# Side-chain swaps in a nanobody against a bacterial ABC transporter domain-containing protein

The target is a bacterial ABC transporter domain-containing protein.

Target sequence: MLKIKEVHAGYGRLKILRGINLNVSQGTIVALLGGNGTGKSTLLKTISGLLPVMEGSIEFDKKVITDSKPHHIVRSGLVQVTQSKEAYPAMTVEENLMLGAFTRSDKAEIKYDLEGVYSFFPALKDRRNMLSGTLSGGEVQMLVTGRGLMAKPKMLMLDEPSAALAPKVVLQIFANIYKISQTGVTILVVEQNVRMALLLAQYAYIIRDGRIMIEGKSEELINDPAIKEFFLGGTVADTSKELNA

Starting nanobody, numbered sequentially along its chain: EVQLVESGGGLVQPGGSLRLSCAASGFKIFFFGMSWVRQAPGKGLEWIGRIAIFGSTNYNPSLKSLVTISRDNSKNTLYLQMNSLRAEDTATYYCAKDGPTAPPDSVGIEALDYWGQGTTVTVSS

Predicted complex (target, then binder):
Amino acid sequence: MLKIKEVHAGYGRLKILRGINLNVSQGTIVALLGGNGTGKSTLLKTISGLLPVMEGSIEFDKKVITDSKPHHIVRSGLVQVTQSKEAYPAMTVEENLMLGAFTRSDKAEIKYDLEGVYSFFPALKDRRNMLSGTLSGGEVQMLVTGRGLMAKPKMLMLDEPSAALAPKVVLQIFANIYKISQTGVTILVVEQNVRMALLLAQYAYIIRDGRIMIEGKSEELINDPAIKEFFLGGTVADTSKELNA
Amino acid sequence: EVQLVESGGGLVQPGGSLRLSCAASGFKIFFFGMSWVRQAPGKGLEWIGRIAIFGSTNYNPSLKSLVTISRDNSKNTLYLQMNSLRAEDTATYYCAKDGPTAPPDSVGIEALDYWGQGTTVTVSS
């Protein structure tokens, strides 16, 4: 579904991504893990056409999208959900969700997809006529994710959906993401919550200093004694000596 | 496709103990609430209890002292431990999965969307 080959990117002379190779198979959840300043958000911007590629290529759904305009990338079915508060607080929950369908003219299908979003996020259905400015942080995250689904994406990219949320809310958000993936939507999730992301995803990449340091099947990474100590007991940066050959 | 397969039923003497298993496939039980339900011969369905996503459990008050629900997420398997069994505990025992819209504090059978075939427990001397 998504193929990233030798991608370099950054801001002016500051190179942030330093030869990224990453693949996302259709119908799977893939996690990109790392701390702040490791290049996670820079990679999402590069995929979304918001930051030029210095070197390498990006392919989505067997088509080259390297340096394509953001609106062409969204129309191709690749949708990013940021962690920023992009909800319109003076609009209702349902009105915000409907904005996600702005590229669509298929009214009956849009209405059907809205009910699908409410099935993933029952709390949003209960509040569908409330102003989004009254929502909690977790409900805003549900709303912006649901709005992304209203674009009928082939692939959804989630930028730290658990950030600044209580642990019970995090689990609910991740359960919702899992349920979305079961319908065949391909997902790239960017996270710092290593354990929860590994429980969610089938495959994971660990990024540090703009490079992929570790990759593998999530079930192998979470259960590996050396990797388990690295994820559960320390920081990614401080345990690199134990993971080096 | 979702499948739930119960096992571990059989004949047990009054006062005995039994552990039932429910092997799940087609989904990860970690992301859903899971319940045990039973049906005695000629009777209606009786909800036994639920284990929620975080592992918290809620039980039918009439059965609370007799049963324990647990799970092993690595084996994708739900368990029901039953102790001090009585003749009235003779029933077919089902495991069941919450539907996608089930509230997190759901009780009873209303929110359950997939059911196993059941395993029969007979408590008799």

All structures and effects on binding described here are computational predictions, not measurements.

## Variant 1: Phe31His

In the starting design, the first baseline, CDR1 residue Phe31 nestles against the target's helical residues Phe174, Ala175, Tyr178, Leu199 and Leu200. The binder with Phe31His is expected to bind less avidly than the baseline. Its position on the target becomes uncertain. Histidine is smaller and more polar, and probably suits this hydrophobic patch poorly.

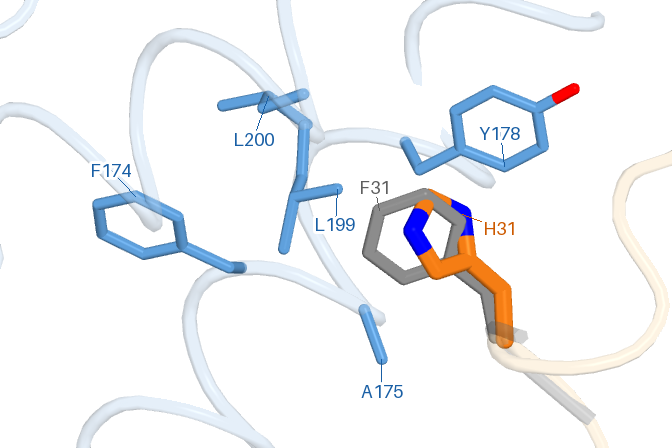
Phe31His laid onto the baseline pose, with the old side chain gray, the new one orange, and target Phe174, Ala175, Tyr178, Leu199 and Leu200 blue. In every panel, a dashed line is a polar contact in that particular model; only those that persist from model to model count as bonds in the text.

## Variant 2: Phe27Leu/Phe31Tyr/Phe54Tyr

Binder Phe27 grazes target Tyr178, Phe31 covers the hydrophobic patch, and Phe54 in CDR2 rests against target Lys168 and Leu171. With Phe27Leu/Phe31Tyr/Phe54Tyr, the modelled complex seems more loosely bound. No dependable arrangement emerges. Burying a tyrosine hydroxyl at position 31 may be costly, but the three effects cannot be separated.

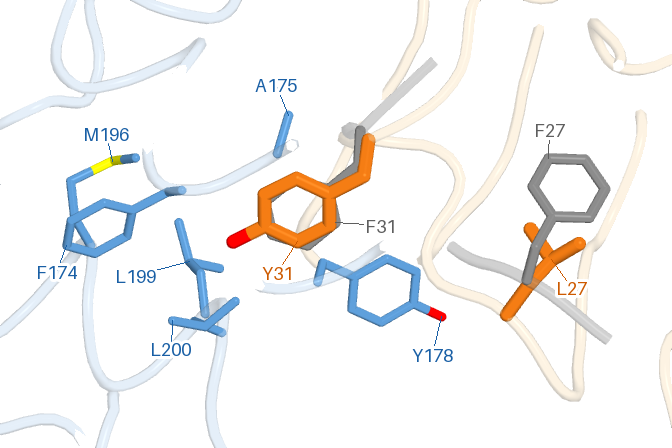
Phe31Tyr and Phe27Leu, with target Phe174, Tyr178, Leu199 and Leu200.

## Variant 3: Phe31Met/Phe54Ile/Pro100Thr

The binder is altered by Phe31Met/Phe54Ile/Pro100Thr, which replaces the same rings at 31 and 54 and a CDR3 proline that brushes target Lys179. Its predicted grip is thereby loosened. The new side chains cannot be reliably placed. Flexible methionine may cover the patch less well than a flat ring, though either other swap could contribute.

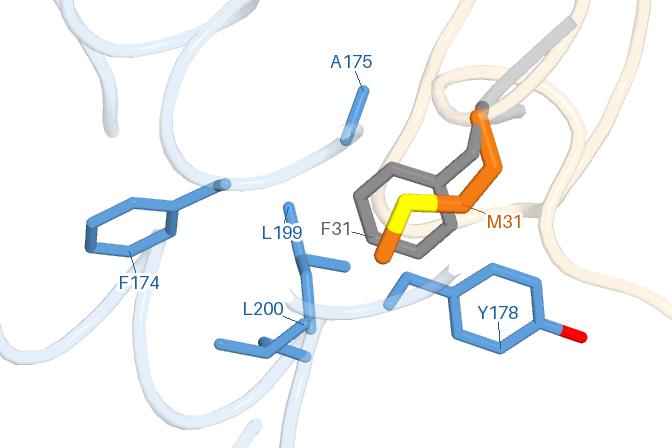
Phe31Met, with target Phe174, Ala175, Tyr178, Leu199 and Leu200.

## Variant 4: Lys28Val

Lys28 in CDR1 lies against target Tyr178, makes a backbone hydrogen bond to it, and also hydrogen-bonds to the backbone of target Leu199. The binder bearing Lys28Val is predicted to stick worse than the baseline. Its contacts are unresolved, but valine's short, nonpolar side chain presumably forfeits the bond to Leu199.

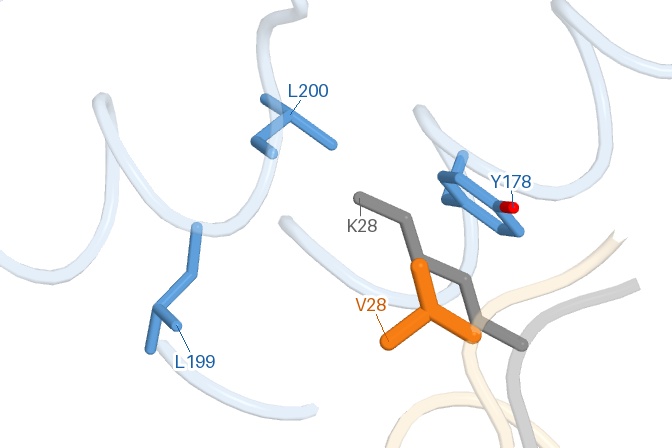
Lys28Val, with target Tyr178, Leu199 and Leu200.

## Variant 5: Thr101His

Thr101 in CDR3 touches target Ser119. Given Thr101His, computed binding stays about level. Histidine reaches target Phe120 as well as Ser119, but the added contact apparently brings little net benefit. The baseline keeps threonine.

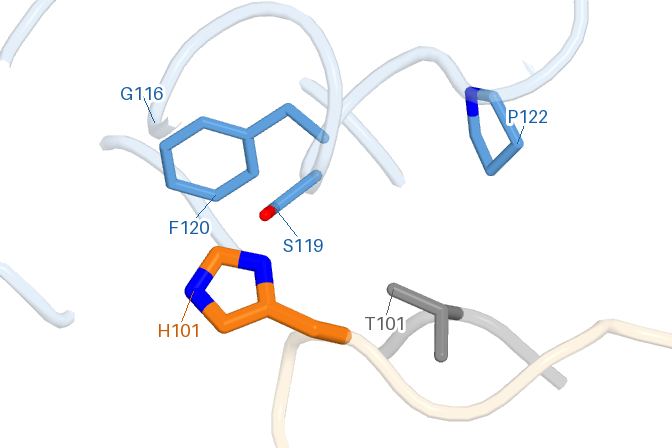
Thr101His, with target Ser119 and Phe120.

## Variant 6: Lys28Leu/Phe30Trp/Thr101Ile

Binder Lys28 bonds to target Tyr178 and Leu199, Phe30 in CDR1 lies against target Leu171 and Leu199, and Thr101 meets target Ser119. The binder with Lys28Leu/Phe30Trp/Thr101Ile is expected to bind less avidly than the baseline. It has no well-defined placement. Leucine, like valine, lacks lysine's hydrogen-bonding amine, and tryptophan may be too bulky, but neither cause is isolated.

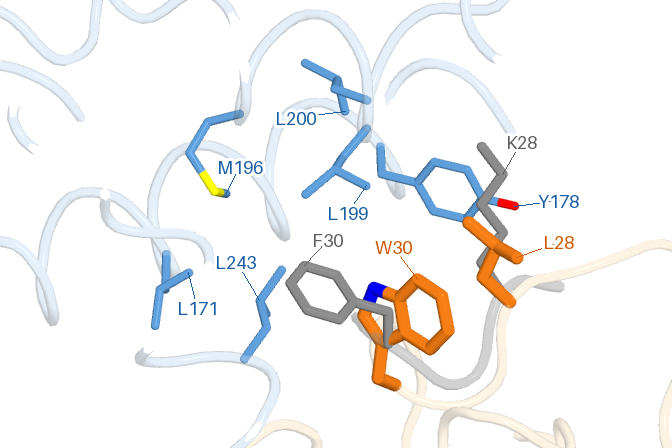
Lys28Leu and Phe30Trp, with target Leu171, Tyr178 and Leu199.

## Variant 7: Phe30Tyr/Phe32Asp/Ile53Arg

Binder Phe30 and CDR2 residue Ile53 both touch target Leu171, while Phe32 in CDR1 leans on target Tyr178 and Lys179. With Phe30Tyr/Phe32Asp/Ile53Arg, the modelled complex seems more loosely bound. Its geometry is uncertain. Each swap adds polarity or charge where a nonpolar side chain made contact, which plausibly erodes hydrophobic packing.

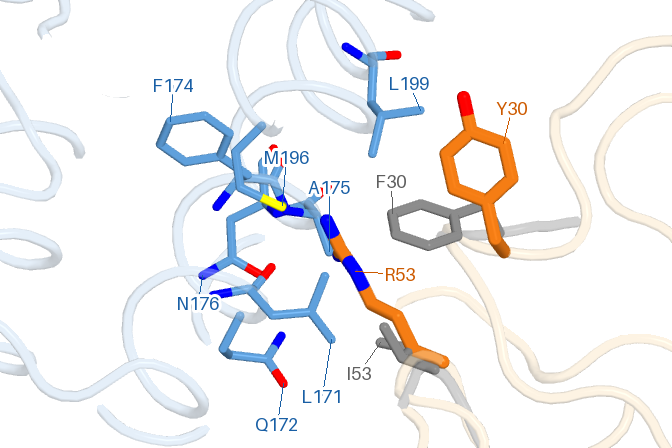
Phe30Tyr and Ile53Arg laid onto the baseline pose, with target Leu171, Gln172 and Leu199.

## Variant 8: Phe31Val

The binder is altered by Phe31Val, replacing the ring on the patch around target Phe174 and Tyr178. Its predicted grip is thereby loosened. No trustworthy pose results. Valine is nonpolar, so hydrophobicity alone seems insufficient here; the size and shape of the ring probably matter too.

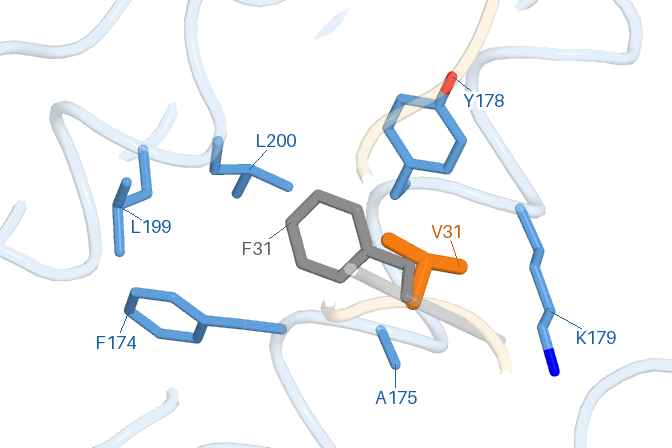
Phe31Val, with target Phe174, Ala175, Tyr178, Leu199 and Leu200.

## Variant 9: Phe27Leu/Phe32Ser/Ile53Tyr

Binder Phe27 skims target Tyr178, Phe32 contacts target Tyr178 and Lys179, and Ile53 meets target Leu171. The binder bearing Phe27Leu/Phe32Ser/Ile53Tyr is predicted to stick about as well as the baseline. Its placement is unreliable, however, so contacts cannot explain the tie or show that each swap is harmless. None is carried forward.

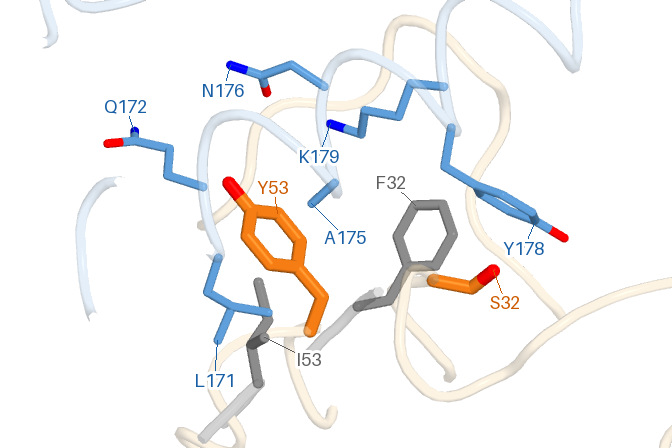
Ile53Tyr and Phe32Ser, with target Leu171, Gln172, Tyr178 and Lys179.

## Variant 10: Phe32Asp

Here only binder Phe32, which rests on target Tyr178 and Lys179, changes. Given Phe32Asp, computed binding drops. The aspartate cannot be located with confidence. A carboxylate might in principle pair with Lys179, but any such attraction apparently fails to repay the loss of the ring and the cost of shedding water.

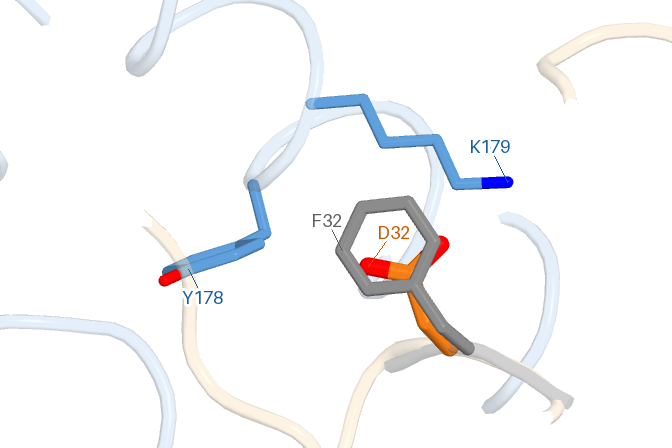
Phe32Asp, with target Tyr178 and Lys179.

## Variant 11: Pro100Leu

The baseline is still the starting design, whose Pro100 makes only glancing contact with target Lys179. The binder with Pro100Leu is expected to bind more avidly. Leucine settles against target Lys179 and Gln182, probably because its greater reach lets it cover the methylene groups of these polar side chains. Releasing proline's backbone constraint may also help. This variant becomes the baseline.

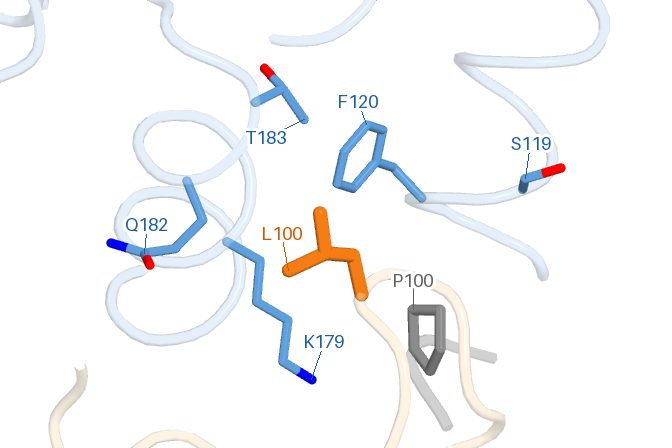
Pro100Leu, with target Lys179, Gln182 and Thr183.

## Variant 12: Phe54Asp

Binder Phe54 lies against target Lys168 and Leu171. With Phe54Asp, the modelled complex seems more tightly bound. Aspartate only grazes those residues, while two contacts seen in the starting design are regained: binder Phe30 with target Leu199, and binder Ile53 with target Leu171. Removing the ring may let its neighbors settle, and a negative charge probably suits Lys168, although no salt bridge appears in this model. Asp54 joins Leu100 in the baseline.

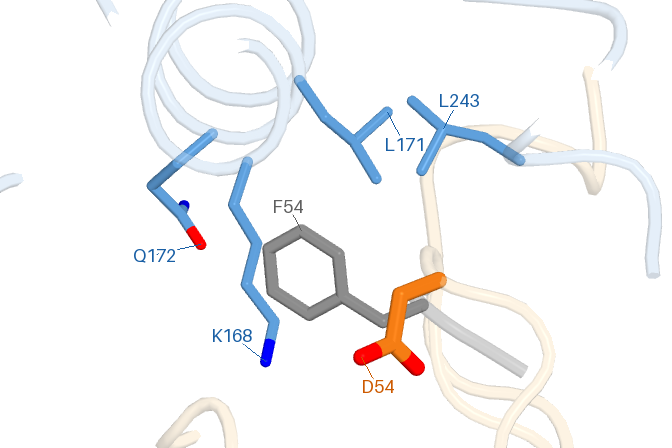
Phe54Asp, with target Lys168, Leu171 and Gln172.

## Variant 13: Phe30Pro

The binder is altered by Phe30Pro, removing the ring that spans target Leu171 and Leu199. Its predicted grip is thereby loosened. Proline touches target Leu243 instead. Binder Asn73 also contacts Leu243 and hydrogen-bonds to its backbone, and binder Asp54 forms a salt bridge with target Lys168. These gains apparently do not offset the lost packing, and proline may also distort CDR1.

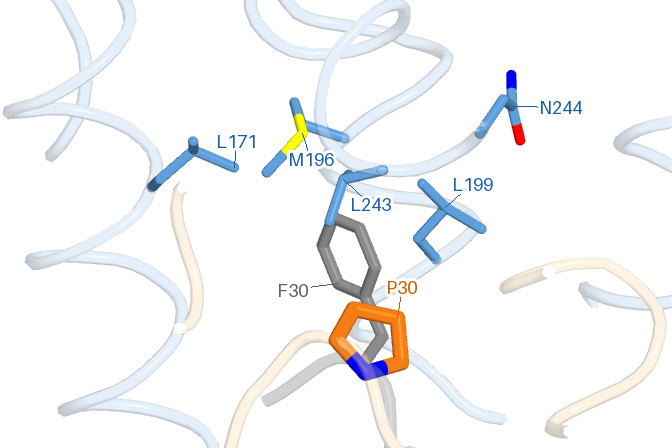
Phe30Pro, with target Leu171, Leu199 and Leu243.

## Variant 14: Phe31Val

In the baseline carrying Leu100 and Asp54, Phe31 still occupies the target's hydrophobic patch. The binder bearing Phe31Val is predicted to stick far worse than this baseline. As in variant 8, its position is unresolved, suggesting that the gains in CDR2 and CDR3 cannot substitute for this ring.

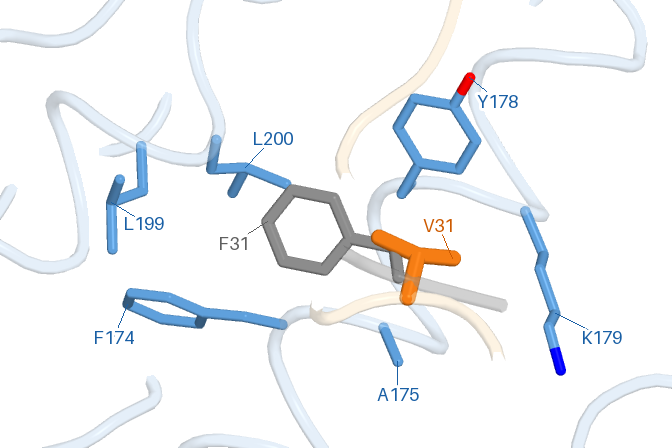
Phe31Val, with target Phe174, Tyr178, Lys179, Leu199 and Leu200.

## Variant 15: Asp54Val

Binder Asp54 lightly brushes target Lys168 and Leu171. Given Asp54Val, computed binding drops. Valine rests against Leu171, but binder Ile53 loses its own contact with that residue. Since both valine and phenylalanine trail aspartate, a charge complementary to Lys168 seems more useful here than nonpolar surface. Asp54 stays.

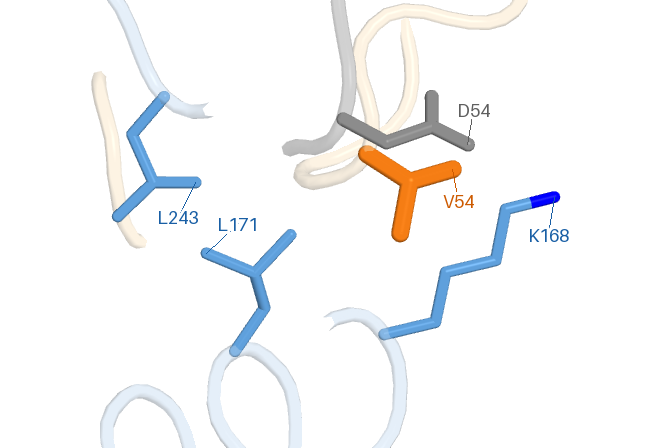
Asp54Val, with target Lys168, Leu171 and Leu243.

## Variant 16: Phe30Met/Gly55Asp/Asp105Gly

Binder Phe30 contacts target Leu171 and Leu199, whereas Gly55 in CDR2 and Asp105 in CDR3 have no consistent partner on the target. The binder with Phe30Met/Gly55Asp/Asp105Gly is expected to bind more avidly than the baseline. Met30 keeps only the Leu199 contact, Asp55 and Gly105 make no lasting contact, and binder Asp54 gains a salt bridge to target Lys168. Methionine's flexibility or the extra negative charge in CDR2 may encourage that bridge, but no single swap can be credited. All three are kept.

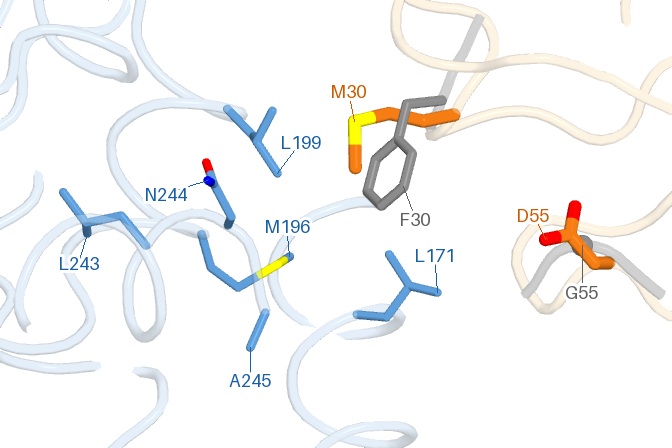
Phe30Met and Gly55Asp, with target Leu171, Met196, Leu199 and Leu243.

## The design carrying Phe30Met/Phe54Asp/Gly55Asp/Pro100Leu/Asp105Gly

Variant 16 is the best of the series. Its predicted binding is far better than that of the starting design, and its interface is modelled with moderate confidence.

Final sequence: EVQLVESGGGLVQPGGSLRLSCAASGFKIMFFGMSWVRQAPGKGLEWIGRIAIDDSTNYNPSLKSLVTISRDNSKNTLYLQMNSLRAEDTATYYCAKDGLTAPPGSVGIEALDYWGQGTTVTVSS

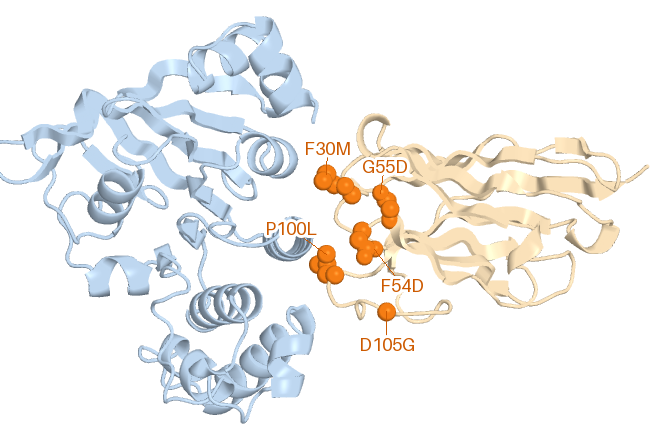
The whole final complex, with the target pale blue, the binder pale orange, and side chains that differ from the start as orange spheres.

## What this target wants from a binder

The predictions favor an interface built around CDR1. Binder position 31 does best with phenylalanine, set against target Phe174, Ala175, Tyr178, Leu199 and Leu200. Beside it, binder Lys28 supplies hydrogen bonds to target Tyr178 and Leu199, and Phe32 covers target Tyr178 and Lys179. Position 30 suits a nonpolar side chain that reaches target Leu199, such as methionine or phenylalanine.

Around this core, the predictions favor aspartate at binder position 54, facing target Lys168, and leucine at 100, against target Lys179 and Gln182. Binder Ile53 adds contact with target Leu171 and Gln172, while position 101 accepts threonine or histidine beside target Ser119.

They argue against replacing the binder's Phe31, and against valine at 28 or 54, proline at 30 and aspartate at 32. A nearby target lysine is not sufficient reason to add an acid: the same phenylalanine-to-aspartate swap raises predicted binding at position 54 and lowers it at position 32.